Mutating a nanobody against an EfeO-type cupredoxin-like protein

A phenylalanine stands out at this site on the target, an EfeO-type cupredoxin-like domain-containing protein. Its ring projects from a strand, among loops rich in threonine, alanine and glycine.

Target sequence: MSRYSRTPIWSWRAALAFGGLATALLAAGHAPASTTRDVGINGFKYAPPVLTVPTGTTVRWTNQDEESHTVTSATGAFTSAGLSNEETFAETFTRPGRYQYFCALHPHMRATVVVE

Starting nanobody sequence: EVQLVESGGGLVQPGGSLTLSCAASGFTISPLFMAWYRQAPGKKRELVAGITVLGKTAYMDSVKGRFTISRDNAKNSVYLQMNSLRAEDTAVYYCAAFSAGDDITQYWGQGTLVTVSS

Co-folded model of the target and the binder:
Amino acid sequence: MSRYSRTPIWSWRAALAFGGLATALLAAGHAPASTTRDVGINGFKYAPPVLTVPTGTTVRWTNQDEESHTVTSATGAFTSAGLSNEETFAETFTRPGRYQYFCALHPHMRATVVVE
Amino acid sequence: EVQLVESGGGLVQPGGSLTLSCAASGFTISPLFMAWYRQAPGKKRELVAGITVLGKTAYMDSVKGRFTISRDNAKNSVYLQMNSLRAEDTAVYYCAAFSAGDDITQYWGQGTLVTVSS
Repeated sequence: MSRYSRTPIWSWRAALAFGGLATALLAAGHAPASTTRDVGINGFKYAPPVLTVPTGTTVRWTNQDEESHTVTSATGAFTSAGLSNEETFAETFTRPGRYQYFCALHPHMRATVVVE
Repeated sequence: EVQLVESGGGLVQPGGSLTLSCAASGFTISPLFMAWYRQAPGKKRELVAGITVLGKTAYMDSVKGRFTISRDNAKNSVYLQMNSLRAEDTAVYYCAAFSAGDDITQYWGQGTLVTVSS
């Protein structure tokens, strides 16, 4: 038979569950803060050359060339050291904007992260 | 004219210290990424240390904790403090400056020799 009549509107537990539910699970809206996106460095190019991500995204660069490369911000917000083959650099973008960057060893290698 | 001039190189014993200086003339370093590179004979040029416009720094692994890059925009100069020097640090050291506008502009110094020898 139906048991909904025991739904505890009267239940002080509902208040507690309400508290536990503050779980805010509604907080479903908080989940996306830790997204990671990958950029490859291969053939003296960043791929993709323009990457658009939401705020809070961590971007991870991996050098797939034998030559060393850097990820160096044009505006000064970040820089890697020299990345040898298969080394990585990561930066988390918390503010909207356009973040142009280049390789300090091969300055014509350029790309952009767009943070929305 | 536009120049970057390095100074402070020389002969030093292992475990010793040197301070390299790089003075810019003909342009202002304040909006530029500044860096020190080195090249030993028969080796590729490598990035030793870099410093951004906003003062973020990065170092090659073998020098981290021993070398310190700094900039003084008022003196239009960049420095490399080198401590605990090793034979492997022997190289010609170059100062370089980069802008990353629509076209990458780059300036390079002529280099200063650092020899670490017992």

All structures and binding effects here are computed predictions, not laboratory measurements. Numbering runs sequentially along each chain, with no antibody scheme. Mutations are always in the binder, whose binding loops are CDR1, CDR2 and CDR3. Each mutant is built from the best design so far and compared with it.

1. Q: T52 in CDR2 hydrogen-bonds to the backbone of target G76, while I104 in CDR3 touches target F102, P107 and R110. What would you expect from T52D+I104V? A: Expect much weaker binding. No reliable binding arrangement emerges. Burying aspartate's charge may be costly, though either mutation could be responsible.

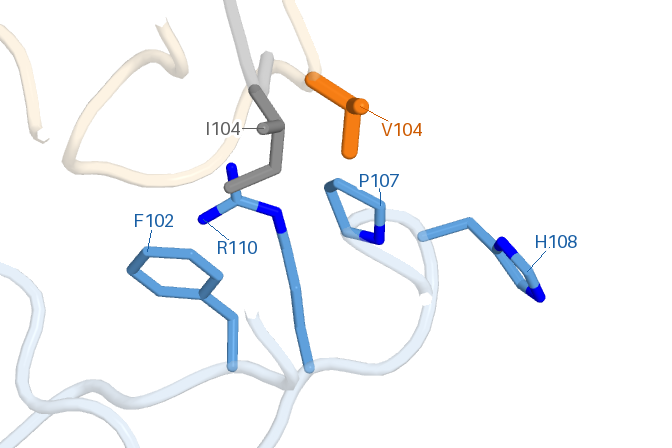
I104V beside target F102, P107, H108 and R110, with the old side chain gray, the new one orange and target residues blue. Only one of the repeated predictions is pictured each time, with dashes for its possible hydrogen bonds; a bond that most other predictions lack is treated as absent in the text.

2. Q: In CDR2, L54 rests on target G76 and Y59 grazes target A81. Which way does predicted affinity move with L54F+Y59G? A: Sharply downward. Both contacts persist and binder K56 gains a salt bridge to target E91, but binder F33 loses target A104 and binder I104 loses target P107. Glycine may loosen the support for CDR2.

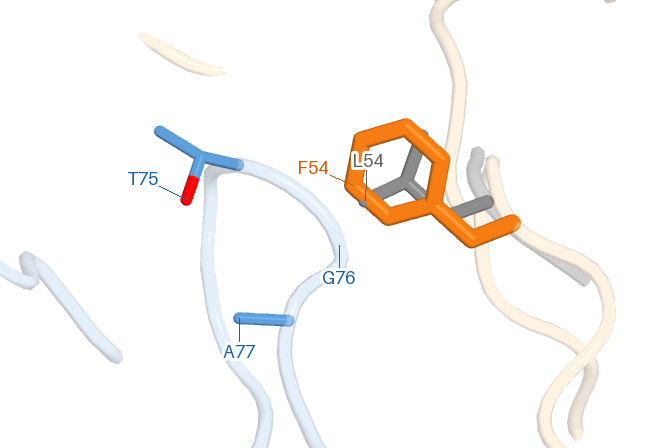
L54F beside target T75, G76 and A77.

3. Q: G55 in CDR2 has no steady target contact, and I104 touches target F102, P107 and R110. Might G55L+I104V weaken binding? A: It is predicted to strengthen it, in fact, and both mutations are carried forward. L55 makes no steady contact either, V104 keeps only target R110, and binder K44 loses its salt bridge to target E67. These contacts do not explain the gain, but valine's acceptability here points suspicion at T52D in the first mutant.

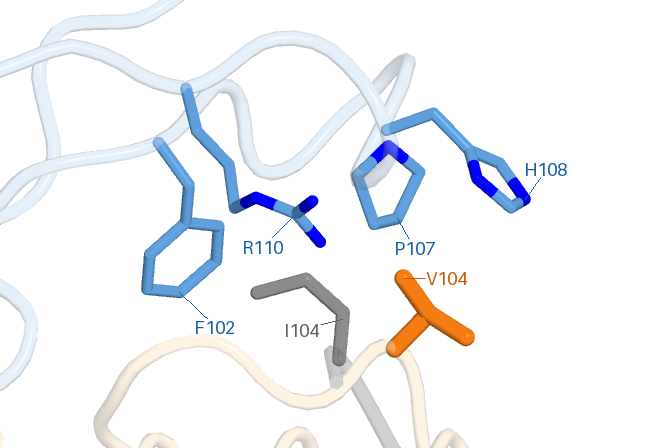
I104V beside target F102, P107, H108 and R110.

4. Q: F33 in CDR1 lies against target T72, T79, F102 and A104, and F98 in CDR3 against target F102 and P107. Does F33M+F98Y make a better binder? A: No, a far worse one is predicted. M33 keeps only target T72. Y98 touches target F102 and A104, hydrogen-bonding to the latter's backbone, but leaves P107. The new bond probably cannot repay the lost packing.

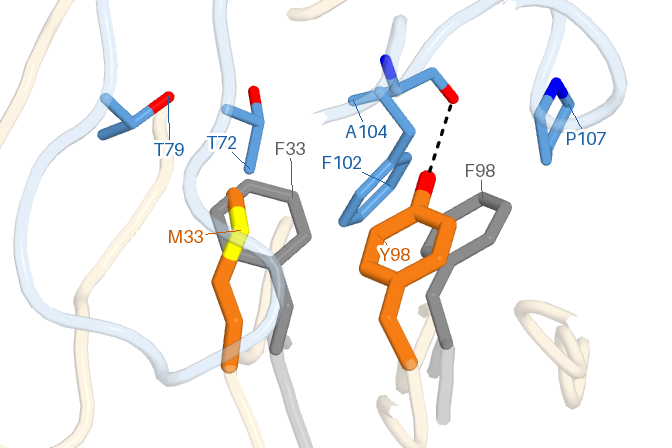
F33M+F98Y among target T72, T79, F102, A104 and P107.

5. Q: T52 and L54 both meet target G76, and T52 also touches target T79. Is the T52S+L54V mutant stronger or weaker? A: Much weaker, by prediction, with no dependable placement on the target. Serine retains a hydroxyl, so threonine's methyl group, leucine's reach or both may matter.

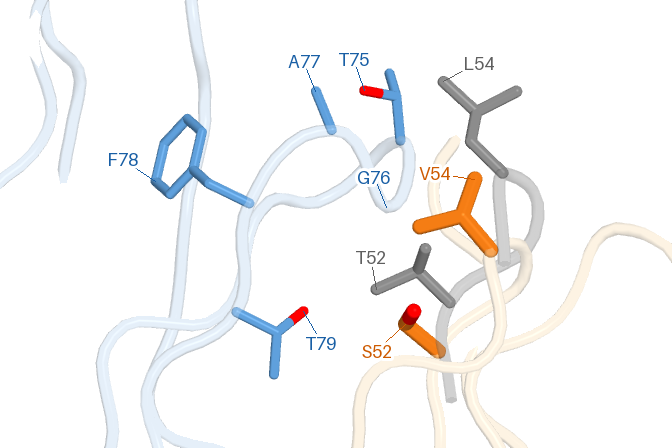
T52S+L54V beside the target stretch from T75 to T79.

6. Q: T52 bonds to target G76, and F98 meets target F102 and P107. What would you expect from T52D+F98L? A: Again, expect much weaker binding. The complex cannot be modelled with confidence. Aspartate has now fared badly with two different partners, suggesting that a charge suits this spot poorly.

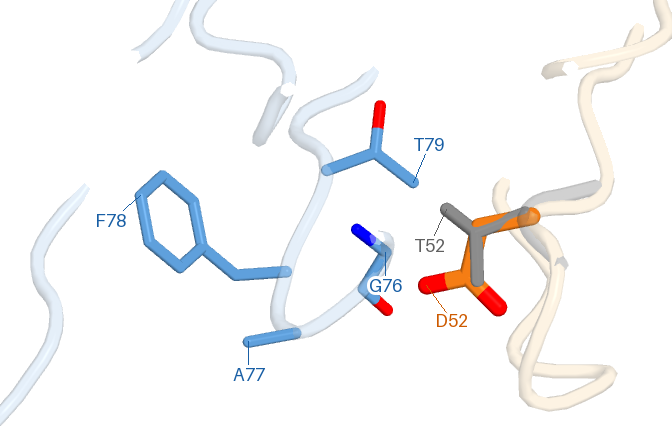
T52D laid onto the earlier design's pose, beside target G76, A77, F78 and T79.

7. Q: In CDR3, F98 touches target F102 and P107, and A100 touches target A74. Where does predicted affinity go with F98W+A100I? A: It stays about level, and the mutant is not kept. W98 adds target A104 and I100 adds target F102, while binder F33 loses target T79. The extra bulk may simply trade one contact for another.

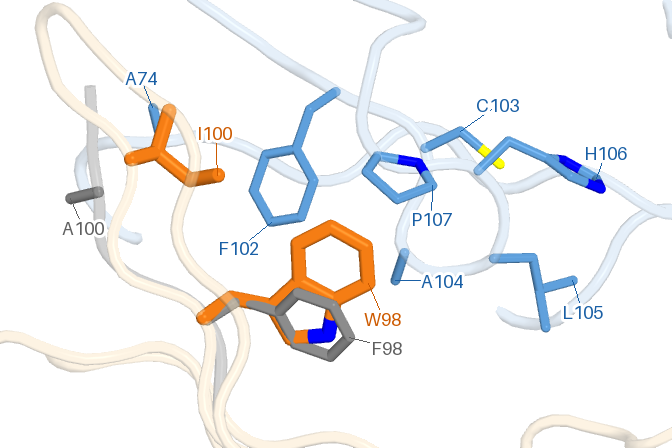
F98W+A100I beside target A74, F102, A104 and P107.

8. Q: L54 leans on target G76, and Y59 brushes target A81. Could you tell me whether L54G+Y59F weakens binding? A: Yes, weaker binding is predicted. G54 scarcely reaches target G76, while F59 brushes target A81 as before. Losing leucine's packing is a plausible cause, though the pair is not separated.

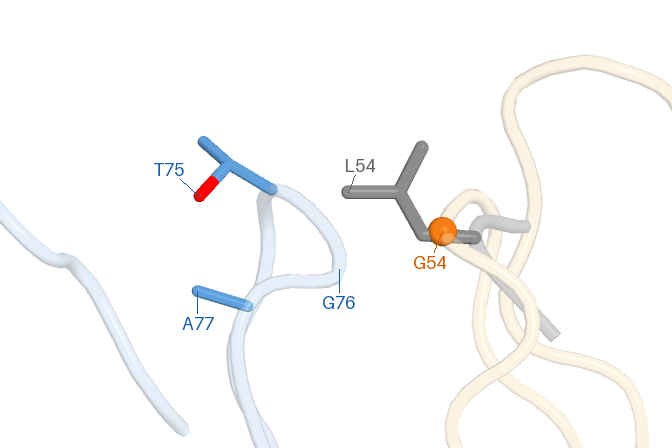
L54G beside target T75, G76 and A77.

9. Q: F33 spans target T72, T79, F102 and A104, while Q106 in CDR3 only skims target P107. Does F33L+Q106D improve binding? A: No, predicted binding is far worse, and no convincing complex forms. Leucine may cover this patch less well than a flat ring, and the added charge may also contribute.

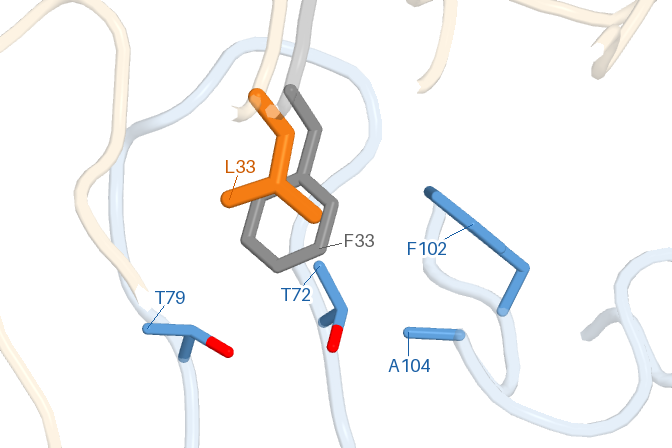
F33L among target T72, T79, F102 and A104.

10. Q: F33 covers the patch around target F102, and T52 holds the backbone of target G76. Which describes F33S+T52G, stronger or weaker? A: Far weaker, as computed. The binder finds no trustworthy position, plausibly because shrinking both side chains removes packing and a hydrogen bond together.

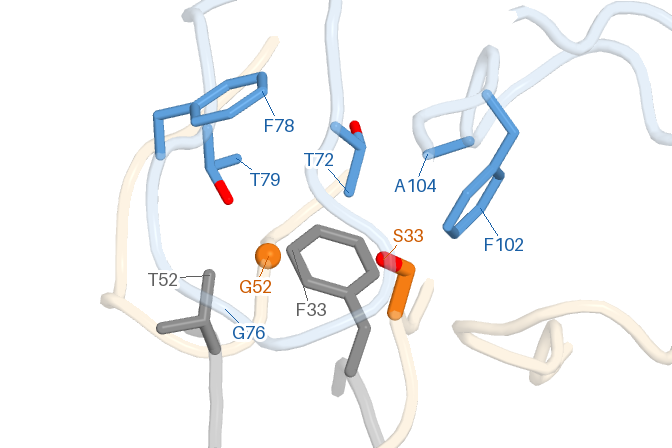
F33S+T52G among target T72, G76, T79, F102 and A104.

11. Q: A58 in CDR2 sits against target T79, S80 and A81, and G101 in CDR3 grazes target Q100 and R110. What would you expect from A58L+G101R? A: Expect much weaker binding. The binder shifts, leaving L58 with only glancing contacts. R101 makes a backbone hydrogen bond to target Q100, but binder T52 loses its bond to target G76. Leucine may be too large for alanine's space.

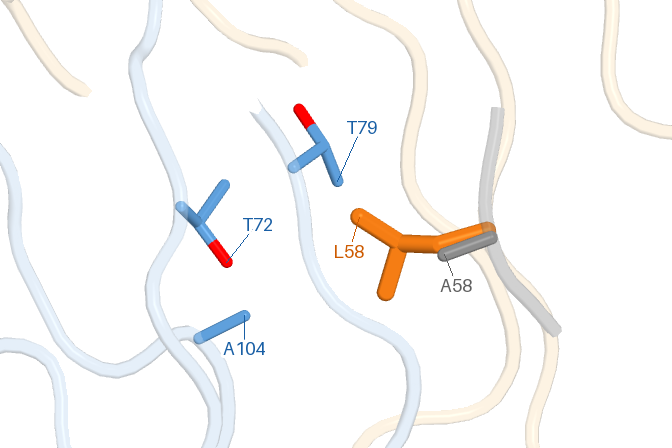
A58L near target T72, T79 and A104, with the old binder laid onto the new pose.

12. Q: F98 rests on target F102 and P107, and A100 on target A74. Which way does predicted affinity move with F98I+A100S? A: Upward, making this the best design so far. I98 keeps both contacts and adds target A104. S100 touches target F102 and hydrogen-bonds to the backbone of target P107, and binder K44 regains its salt bridge to target E67. Compact packing and a well-placed hydroxyl may both help.

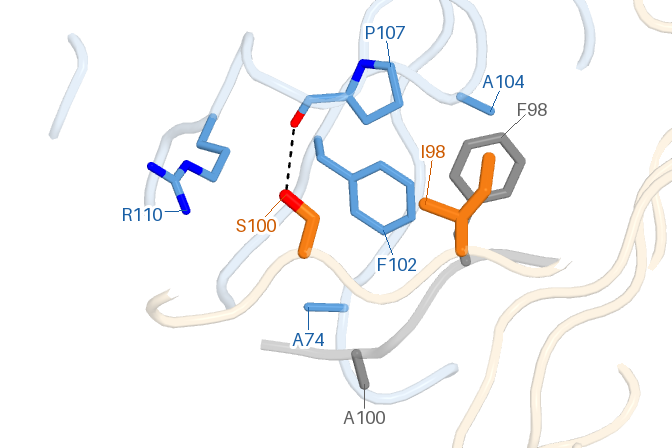
F98I+A100S among target A74, F102, A104, P107 and R110.

13. Q: L54 touches target G76, and A58 nestles against target T79, S80 and A81. Might L54M+A58Y weaken binding? A: Yes, greatly, in the prediction. The binder shifts, M54 forms a backbone hydrogen bond with target T75, and Y58 merely skims the surface. Binder T52 again loses its bond to target G76. The resemblance to the A58L mutant suggests that bulk here displaces the binder.

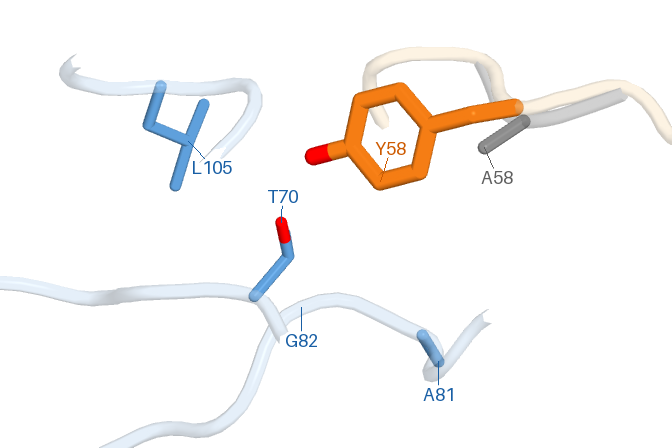
A58Y near target T70, A81, G82 and L105, with the old binder laid onto the new pose.

14. Q: T52 bonds to target G76, and Y59 lightly touches target A81. Does T52Q+Y59F make a better binder? A: No, a much worse one is predicted. Q52 hydrogen-bonds instead to target T79 and the backbone of target S73, and binder D102 gains a bond to target Q100. The contacts offer no clear explanation, unless the original bond is especially valuable.

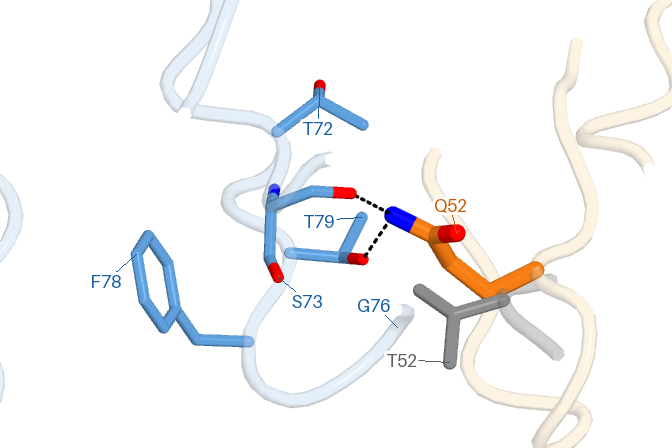
T52Q beside target T72, S73, G76 and T79.

15. Q: F33 meets target T72, T79, F102 and A104, and L54 meets target G76. Is F33I+L54S stronger or weaker? A: Much weaker, as modelled, with no credible docking position. Both mutations reduce nonpolar surface, which probably costs packing.

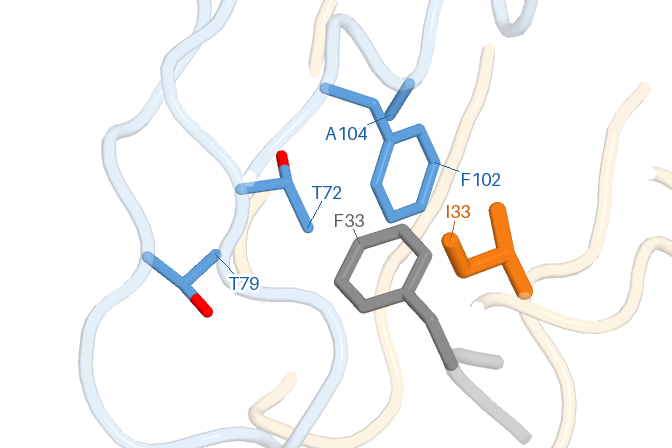
F33I among target T72, T79, F102 and A104.

16. Q: T52 and S100 hydrogen-bond to the target backbone at G76 and P107, respectively. What would you expect from T52M+S100T? A: Expect much weaker binding. M52 lies against target T72, G76 and T79, and T100 against target F102, but both bonds vanish, as does the salt bridge from binder K44. Methionine has no hydroxyl, and threonine's extra methyl may turn its own hydroxyl away.

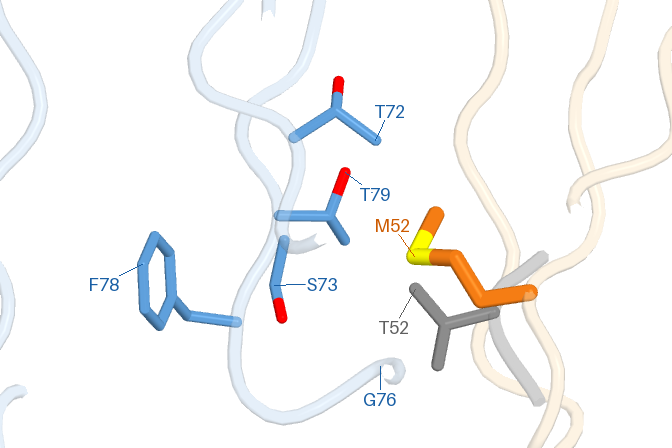
T52M beside target T72, S73, G76 and T79.

The best design overall is mutant 12, which carries G55L+F98I+A100S+I104V and is predicted to bind far better than the starting nanobody.

Final sequence: EVQLVESGGGLVQPGGSLTLSCAASGFTISPLFMAWYRQAPGKKRELVAGITVLLKTAYMDSVKGRFTISRDNAKNSVYLQMNSLRAEDTAVYYCAAISSGDDVTQYWGQGTLVTVSS

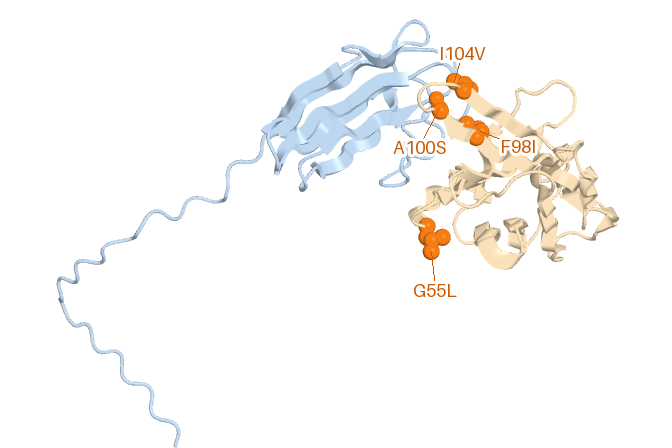
The final complex, with the target pale blue, the binder pale orange and side chains that differ from the start as orange spheres.

What, then, does this target want? Mutations come in pairs here, so preferences at single positions are inferences. In CDR1 and CDR2, the predictions favor phenylalanine at binder position 33 across target T72, T79, F102 and A104, threonine at 52 bonding to the backbone of target G76, leucine at 54 against that same glycine, and a small alanine at 58. Every mutant that replaces one of these fares worse.

In CDR3, the predictions favor a hydrophobic isoleucine at binder position 98 against target F102, A104 and P107, paired with serine at 100 bonding to the backbone of target P107. Binder L55 and V104 are favored together, for reasons that remain unclear. The framework also takes part, with binder Y37 bonding to the backbone of target A104 and binder K44 pairing with target E67.

On the binder, the predictions argue against removing the ring at 33, changing size or charge at 52, and adding bulk at 58. They also disfavor new hydrogen bonds gained at the expense of the contacts these residues already make.